Designing an antibody Fv against FadD13

The target is bacterial long-chain-fatty-acid--CoA ligase FadD13, possibly a single domain of it: MIISGGVNIYPQEIENVLITHPLVADVAVIGVPDDDMGEAVKAVVQLVDRVEPNDRLAAQLIDYCRPQLATYKCPRSVDFVDELPRDPNGKLYKRLLRDRYWSDHESRVI

The starting antibody Fv is: VH: QVQLVQSGAEVKKPGASVKVSCKASGYTFTDYRIHWVRQAPGQGLEWMGYIYPYRGRTKYAQNFQDRVTMTRDTSISTAYMELSRLRSDDTAVYYCARTESMFYTGGKLEYWGQGTTVTVSS VL: DIVMSQSPSSLSASVGDRVTITCKSSQSLYLNDDYGNSLAWYQQKPGKSPKLLIYWASNRESGVPDRFSGSGSGTDFTLTISSLQPEDFATYYCQQSYYGVTFGQGTKLEIK

Predicted structure:
């Protein structure tokens, strides 16, 4: 569960939309630090092979969510990864992924 | 502290190759893209490409596509840029740079190496 | 490819002056309402590596003084230094990452 501006947001609902995109091979939606809202919604996306990440595609994936989700649930940002951190059974190591963004936030503030 | 430390200056003849190294420290090397940017004397910045060290995936600028190879050695946290078939107009300072955040896709280059001067002269 | 053009190529100014540098792209860098525009500004002093100042056209990087501000949208962007300090004399570059990566040719800011 993500809490953004005091509102509960459930990552699975957003993941279910993004996984339907033809260029998305895998996705994890997480809360990342946000100075204004506490948490902001971020999608961490593994693209299908041979597709190059860029800012245009990141924005297009956010726009893909807009007609299918309430505005406050849409990702505020998209990052691209070669491979999401999953165990051999397919379970996401959510703590590993989230801790990198929260640790990164503390480094920038200091 | 994030640091990128580059190899020393090189003097090369036209037609040769040069391989510049960029040793990373202070973060998990495989998590962040390393970009390469060069700057000829008195000129602006020219983007050459990036490597994502996790699996070594690369993206090259079109102008360099046929001459540049970017690699890495994850055991020593080091990225490499090799430029072949050198010409006198390849004389430049070559920088490596890391993106601001893990998994970041844009060219928001927060951390820069000190630069490596490559001089190509006959 | 997206071409980035800066103006002026150079300018001279005094400490305390307000300075404006412009950057124009060959096509729109507008992404959407969430990201805004895919444009960054860098500062480079002689013999030093570039330093990131502004990202997404108007967001100041951590540790960058608030006298630096970015503005603009679409194809036209501006870096403003509200009150020039001695340490601000440098060359400034804009950079797009909408598709691929390209830099403007630079604007050299000199002390008068």
């Amino acid at each position: 569960m993500i809490i953004s501006g005091g509102v509960n947001i459930y990552p699975q609902e957003i993941e279910n939309v993004l996984i339907t995109h033809p260029l998305v091979a895998d996705v994890a939606v997480i809360g990342v630090p946000d100075d204004d809202m506490g948490e902001a919604v971020k999608a961490v996306v593994q693209l299908v092979d041979r597709v190059e990440p860029n800012d245009r595609l990141a924005a297009q994936l956010i726009d893909y969510c807009r007609p299918q989700l309430a505005t406050y649930k849409c990702p505020r940002s998209v990052d691209f990864v070669d491979e999401l951190p999953r165990d051999p059974n397919g379970k996401l190591y959510k703590r590993l992924l989230r801790d990198r963004y929260w640790s990164d936030h503390e480094s920038r503030v200091i | 502290q994030v640091q990128l430390v580059q190899s020393g200056a090189e003097v090369k003849k036209p037609g040769a190759s040069v391989k510049v190294s960029c040793k990373a420290s202070g973060y998990t090397f495989t998590d962040y893209r390393i970009h390469w940017v060069r700057q000829a004397p008195g000129q602006g910045l020219e983007w050459m490409g990036y490597i994502y060290p996790y699996r070594g995936r690369t993206k090259y600028a079109q102008n360099f596509q046929d001459r540049v190879t970017m690699t890495r050695d994850t055991s020593i946290s080091t990225a490499y840029m090799e430029l072949s078939r050198l010409r006198s107009d390849d004389t430049a300072v070559y920088y490596c740079a890391r993106t601001e955040s893990m998994f970041y896709t844009g060219g928001k280059l927060e951390y820069w190496g000190q630069g490596t001067t490559v001089t190509v002269s006959s | 490819d997206i071409v980035m053009s800066q103006s002026p190529s150079s300018l001279s100014a005094s400490v305390g002056d307000r300075v404006t540098i412009t950057c124009k792209s060959s096509q729109s860098l507008y992404l959407n309402d969430d990201y805004g525009n895919s444009l960054a500004w860098y500062q480079q002093k002689p013999g030093k590596s570039p330093k990131l100042l502004i990202y997404w056209a108007s967001n100041r990087e951590s540790g960058v003084p608030d006298r630096f501000s970015g503005s603009g949208s679409g194809t036209d962007f501006t870096l403003t230094i509200s009150s020039l300090q001695p340490e601000d004399f440098a060359t400034y570059y804009c950079q797009q990452s909408y598709y691929g990566v390209t830099f403007g040719q630079g604007t050299k800011l000199e002390i008068k």

The site spans a helix from Asp55 to Arg66, a strand from Ser77 to Val81, and a helical stretch from Leu97 to Arg108, with Asp49, Glu52, Asp82 and Glu83 in adjoining loops. Heavy- and light-chain residues carry H: and L:, target residues have no prefix, and numbering is sequential along each chain. All structures and outcomes here come from computation, not experiment. Each variant is built on, and compared with, the best design so far, called the reference.

Q: What does H:Y32K do in CDR-H1?

A: Predicted affinity is about the same, so the reference stays. The tyrosine only grazes Asp104, while lysine forms a salt bridge with it. The cost of taking both charges out of water may offset their attraction.

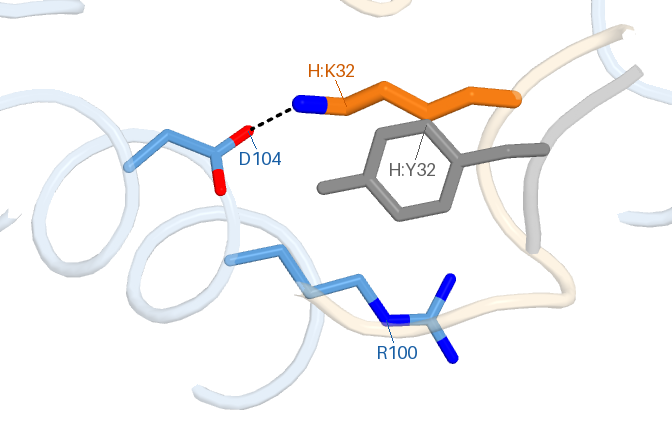
H:Y32K beside Arg100 and Asp104, with the old side chain gray, the new one orange and target residues blue. In every panel, a dashed line is a polar contact in that particular model; the text follows the consensus of the predictions, so the two can differ.

Q: How does H:Y50R + L:W56L, in CDR-H2 and CDR-L2, fare?

A: Predicted affinity decreases, and the pair is dropped. Arginine replaces a hydrogen bond to Glu52 with a salt bridge, while leucine loses tryptophan's faint contact with Asp55. These contacts do not explain the decline.

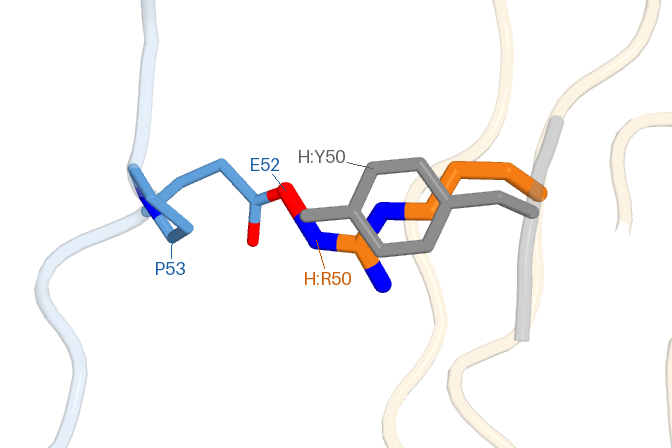
H:Y50R with target Glu52 and Pro53.

Q: What follows from L:S97Y in CDR-L3?

A: A large decrease in predicted affinity rules it out. The small serine hydrogen-bonds to Asp55, and with tyrosine the antibody cannot be placed reliably. The ring is perhaps too bulky here.

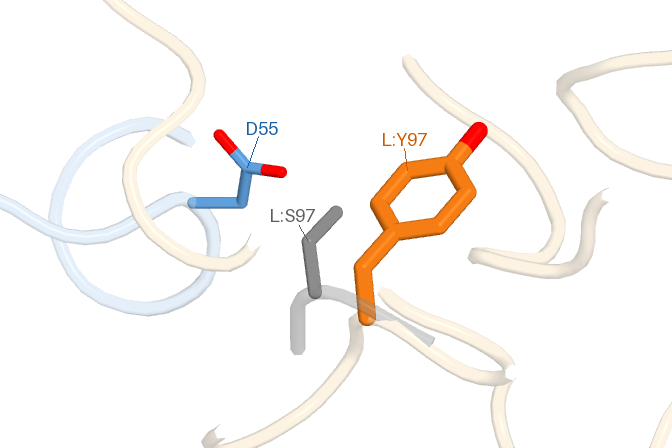
L:S97Y with target Asp55.

Q: What about L:Y35N + L:Y98N, in CDR-L1 and CDR-L3?

A: Predicted affinity decreases sharply, and both tyrosines stay. L:Tyr35 lies against Ala58, Ala59, Ile62 and Ser77 and hydrogen-bonds to the Val78 backbone. L:Tyr98 rests on Arg56, their backbones hydrogen-bonded. The variant has no dependable binding geometry, plausibly because asparagines cannot replace broad aromatic surfaces.

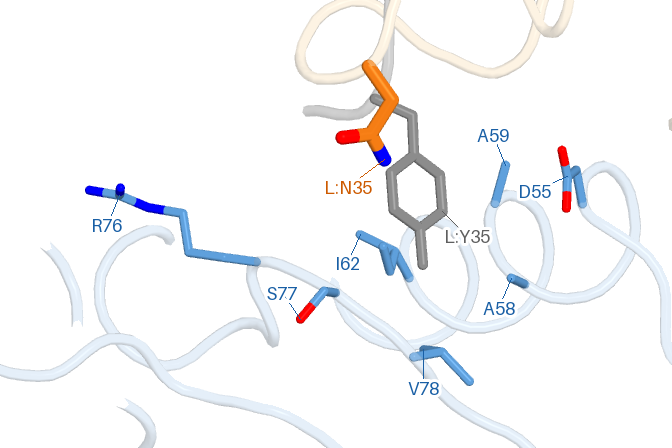
L:Y35N with target Ala58, Ala59, Ile62, Ser77 and Val78.

Q: What happens with H:R57K + L:S97P, in CDR-H2 and CDR-L3?

A: The pair decreases predicted affinity and is not kept. Lysine still touches Asp82 but lacks arginine's salt bridges to it and Asp49. Proline exchanges serine's hydrogen bond to Asp55 for one between backbones. Elsewhere, L:Tyr99 meets Arg56 and L:Asn32 lets go of Ala59. Either mutation could be responsible.

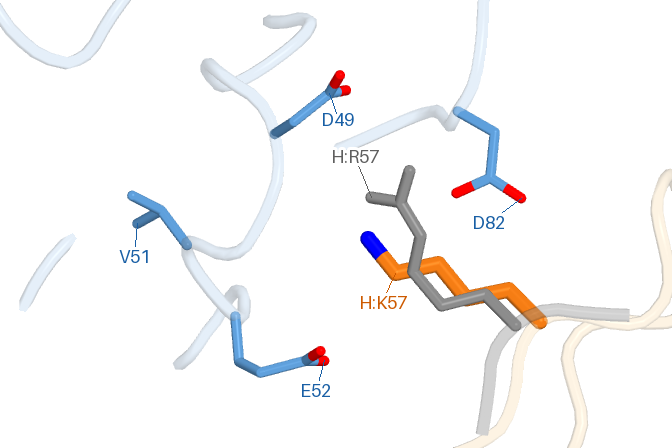
H:R57K with target Asp49, Glu52 and Asp82.

Q: What does L:D34I do in CDR-L1?

A: Predicted affinity increases, and this variant becomes the reference. Aspartate's salt bridge to Arg66 gives way to isoleucine packing against Ile62 and Arg76, while neighbouring L:Asp33 takes over Arg66. The loop thus seems to add nonpolar contact without sacrificing the charge pair. Farther away, H:Tyr32 gains a hydrogen bond to Asp104, and H:Arg55 settles against Glu83.

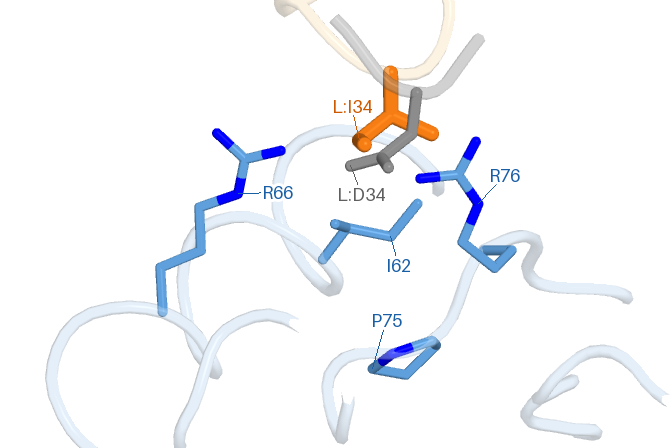
L:D34I with target Ile62, Arg66 and Arg76.

Q: How does H:Y52P + H:G106A, in CDR-H2 and CDR-H3, compare?

A: Predicted affinity decreases, so the reference holds. Tyrosine covers Val81 and Asp82, whereas proline hardly reaches Asp82. Alanine, like glycine, only brushes Asp55. The Asp82 salt bridge also passes from H:Arg57 to H:Arg33. Lost ring packing is a plausible cause, though not an isolated one.

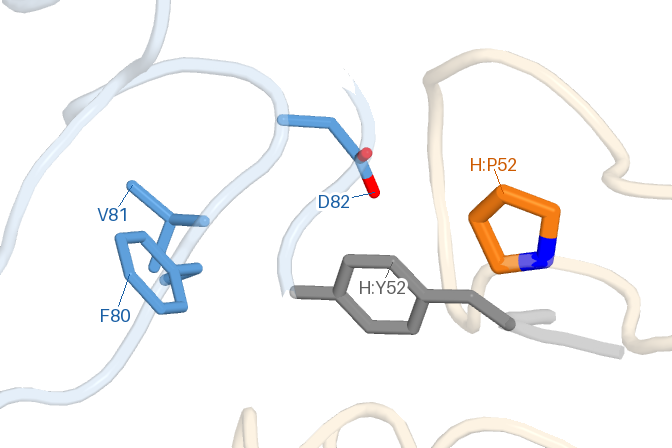
H:Y52P with target Phe80, Val81 and Asp82.

Q: What comes of H:Y32P + L:Y35F, in CDR-H1 and CDR-L1?

A: There is a decrease in predicted affinity, and neither mutation carries forward. Proline gives up the hydrogen bond to Asp104. Phenylalanine preserves the ring's packing but has no hydroxyl for the Val78 backbone. Either missing bond may matter.

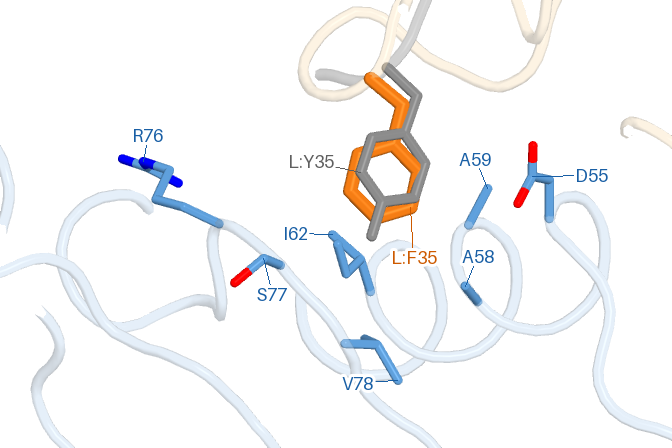
L:Y35F with target Ala58, Ala59, Ile62, Ser77 and Val78.

Q: And L:N32M in CDR-L1?

A: Predicted affinity decreases greatly, so asparagine remains. In the reference it sits against Asp63 and hydrogen-bonds to that residue and the Ala59 backbone. Methionine yields no trustworthy model of the complex, suggesting that the short polar amide matters.

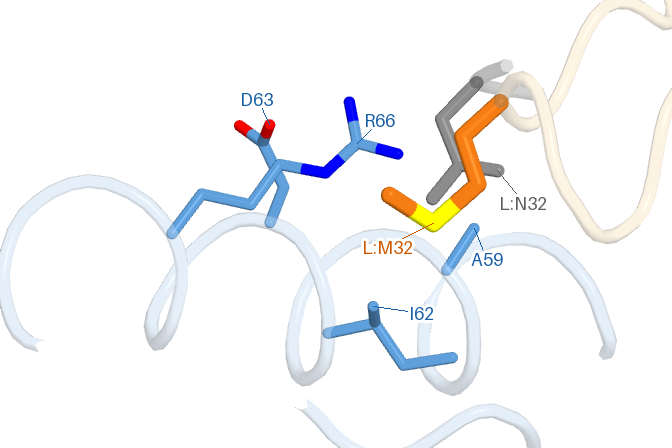
L:N32M with target Ala59, Ile62, Asp63 and Arg66.

Q: What does L:L31F + L:N32W do in the same loop?

A: It brings a steep decrease in predicted affinity and is discarded. Leucine touches Asp55, Arg56 and Ala59, but phenylalanine retains only Asp55. Tryptophan trades asparagine's hydrogen bonds for contact with Ile62, Arg66 and Arg76. The antibody shifts, perhaps to accommodate the rings, and heavy-chain contacts with Arg100, Asp104 and Val81 break.

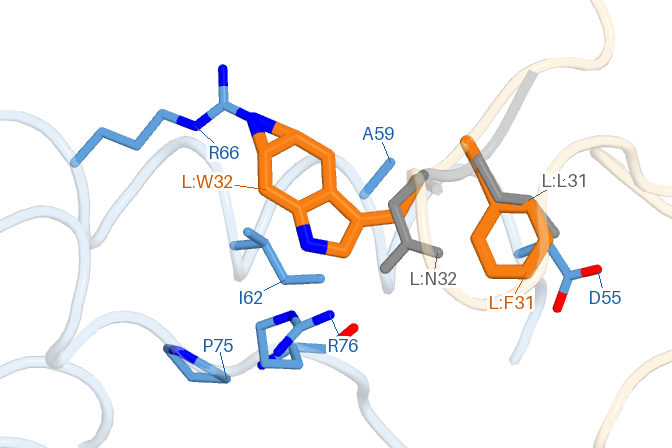
L:L31F + L:N32W near target Asp55, Ala59, Ile62, Arg66 and Arg76, with the old binder laid onto the new pose.

Q: How about H:R55G + L:Y99M, in CDR-H2 and CDR-L3?

A: Predicted affinity is essentially unchanged, and the reference stands. Glycine loses arginine's packing and salt bridge with Glu83, while methionine leans on Arg56 where tyrosine meets Asn54. Either that bridge contributes little or the changes cancel.

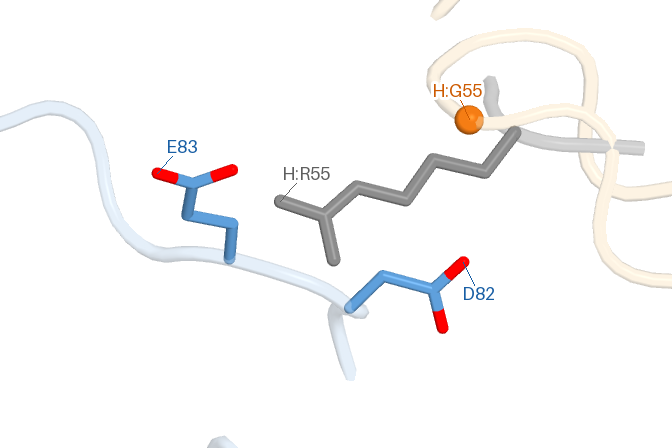
H:R55G with target Asp82 and Glu83.

Q: What happens with H:E100I + H:M102P in CDR-H3?

A: Predicted affinity increases, and both mutations enter the reference. Glutamate has no stable target contact, whereas isoleucine's backbone hydrogen-bonds to Arg108. Methionine lies against Arg100 and Tyr101, proline against Tyr101 and Asp104, and H:Phe103 and H:Asp31 now pack against Arg100. Proline may stiffen the loop helpfully, but the credit belongs to the pair.

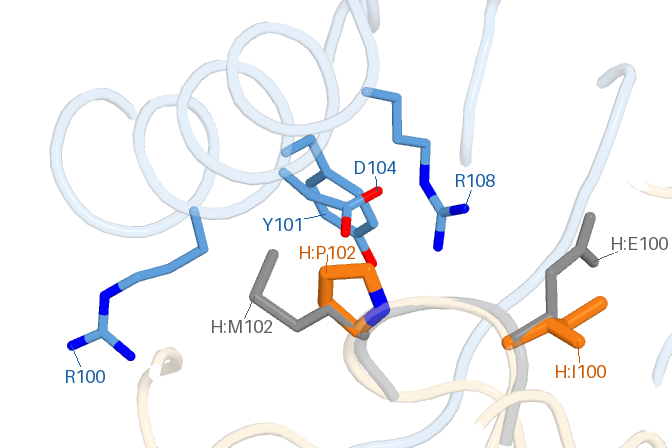
H:E100I + H:M102P with target Arg100, Tyr101, Asp104 and Arg108.

Q: What follows from H:T58S + L:Y35F, in CDR-H2 and CDR-L1?

A: Predicted affinity decreases, and the variant is set aside. Neither threonine nor serine steadily contacts the target. Phenylalanine again keeps the packing but loses the Val78 hydrogen bond, and H:Tyr104 loses its bond to Asp55. The repeated decline points to the L:Tyr35 hydroxyl, although L:Y35F has company both times.

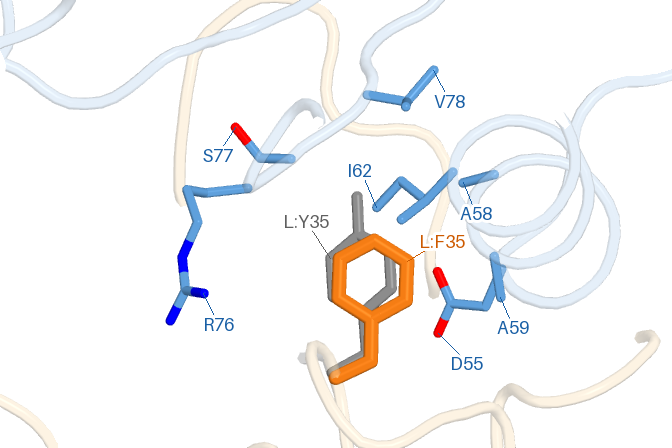
L:Y35F with target Asp55, Ile62, Ser77 and Val78.

Q: How does H:Y104F + L:S38D, in CDR-H3 and CDR-L1, fare?

A: An increase in predicted affinity makes this the reference. Both old side chains hydrogen-bond to Asp55. Phenylalanine now only skims it, and aspartate sits against it despite their like charges. H:Thr105 gains a hydrogen bond to Asp55 and L:Asn32 packs against Ala59, but L:Ser97 loses its Asp55 bond and other CDR-L3 contacts lapse. The contacts do not readily explain the gain.

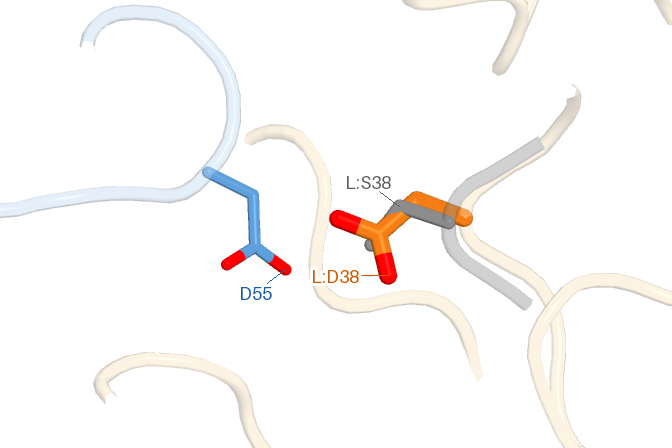
L:S38D with target Asp55.

The best design carries H:E100I + H:M102P + H:Y104F + L:D34I + L:S38D, with a confidently modelled interface and a large increase in predicted affinity over the start. Its sequence is: VH: QVQLVQSGAEVKKPGASVKVSCKASGYTFTDYRIHWVRQAPGQGLEWMGYIYPYRGRTKYAQNFQDRVTMTRDTSISTAYMELSRLRSDDTAVYYCARTISPFFTGGKLEYWGQGTTVTVSS VL: DIVMSQSPSSLSASVGDRVTITCKSSQSLYLNDIYGNDLAWYQQKPGKSPKLLIYWASNRESGVPDRFSGSGSGTDFTLTISSLQPEDFATYYCQQSYYGVTFGQGTKLEIK

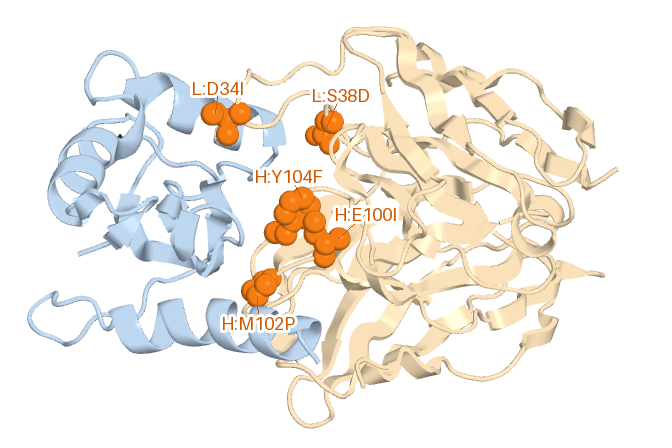
The final complex, with the target pale blue, the binder pale orange and side chains that differ from the start as orange spheres.

What, then, does this target want? Along the Asp55 to Arg66 helix, the predictions favor leucine at L:31, a hydrogen-bonding asparagine at L:32, an acid at L:33 for Arg66, nonpolar isoleucine at L:34, and tyrosine with its hydroxyl at L:35, while L:Tyr98 rests on Arg56. In CDR-H3 they favor H:Ile100 with H:Pro102, beside the H:Phe103 ring that spans Val81, Leu97 and Tyr101. H:Phe104 and L:Asp38 are likewise supported only as a pair.

Around these, the favored design keeps aromatic H:Tyr52 on Val81 and Asp82, basic H:Arg57 at Asp49 and Asp82, and acidic H:Asp31 at Arg100. The predictions argue against bulky replacements at L:32 and L:97, against stripping the packing tyrosines of their rings, and against assuming that a new salt bridge is itself an improvement.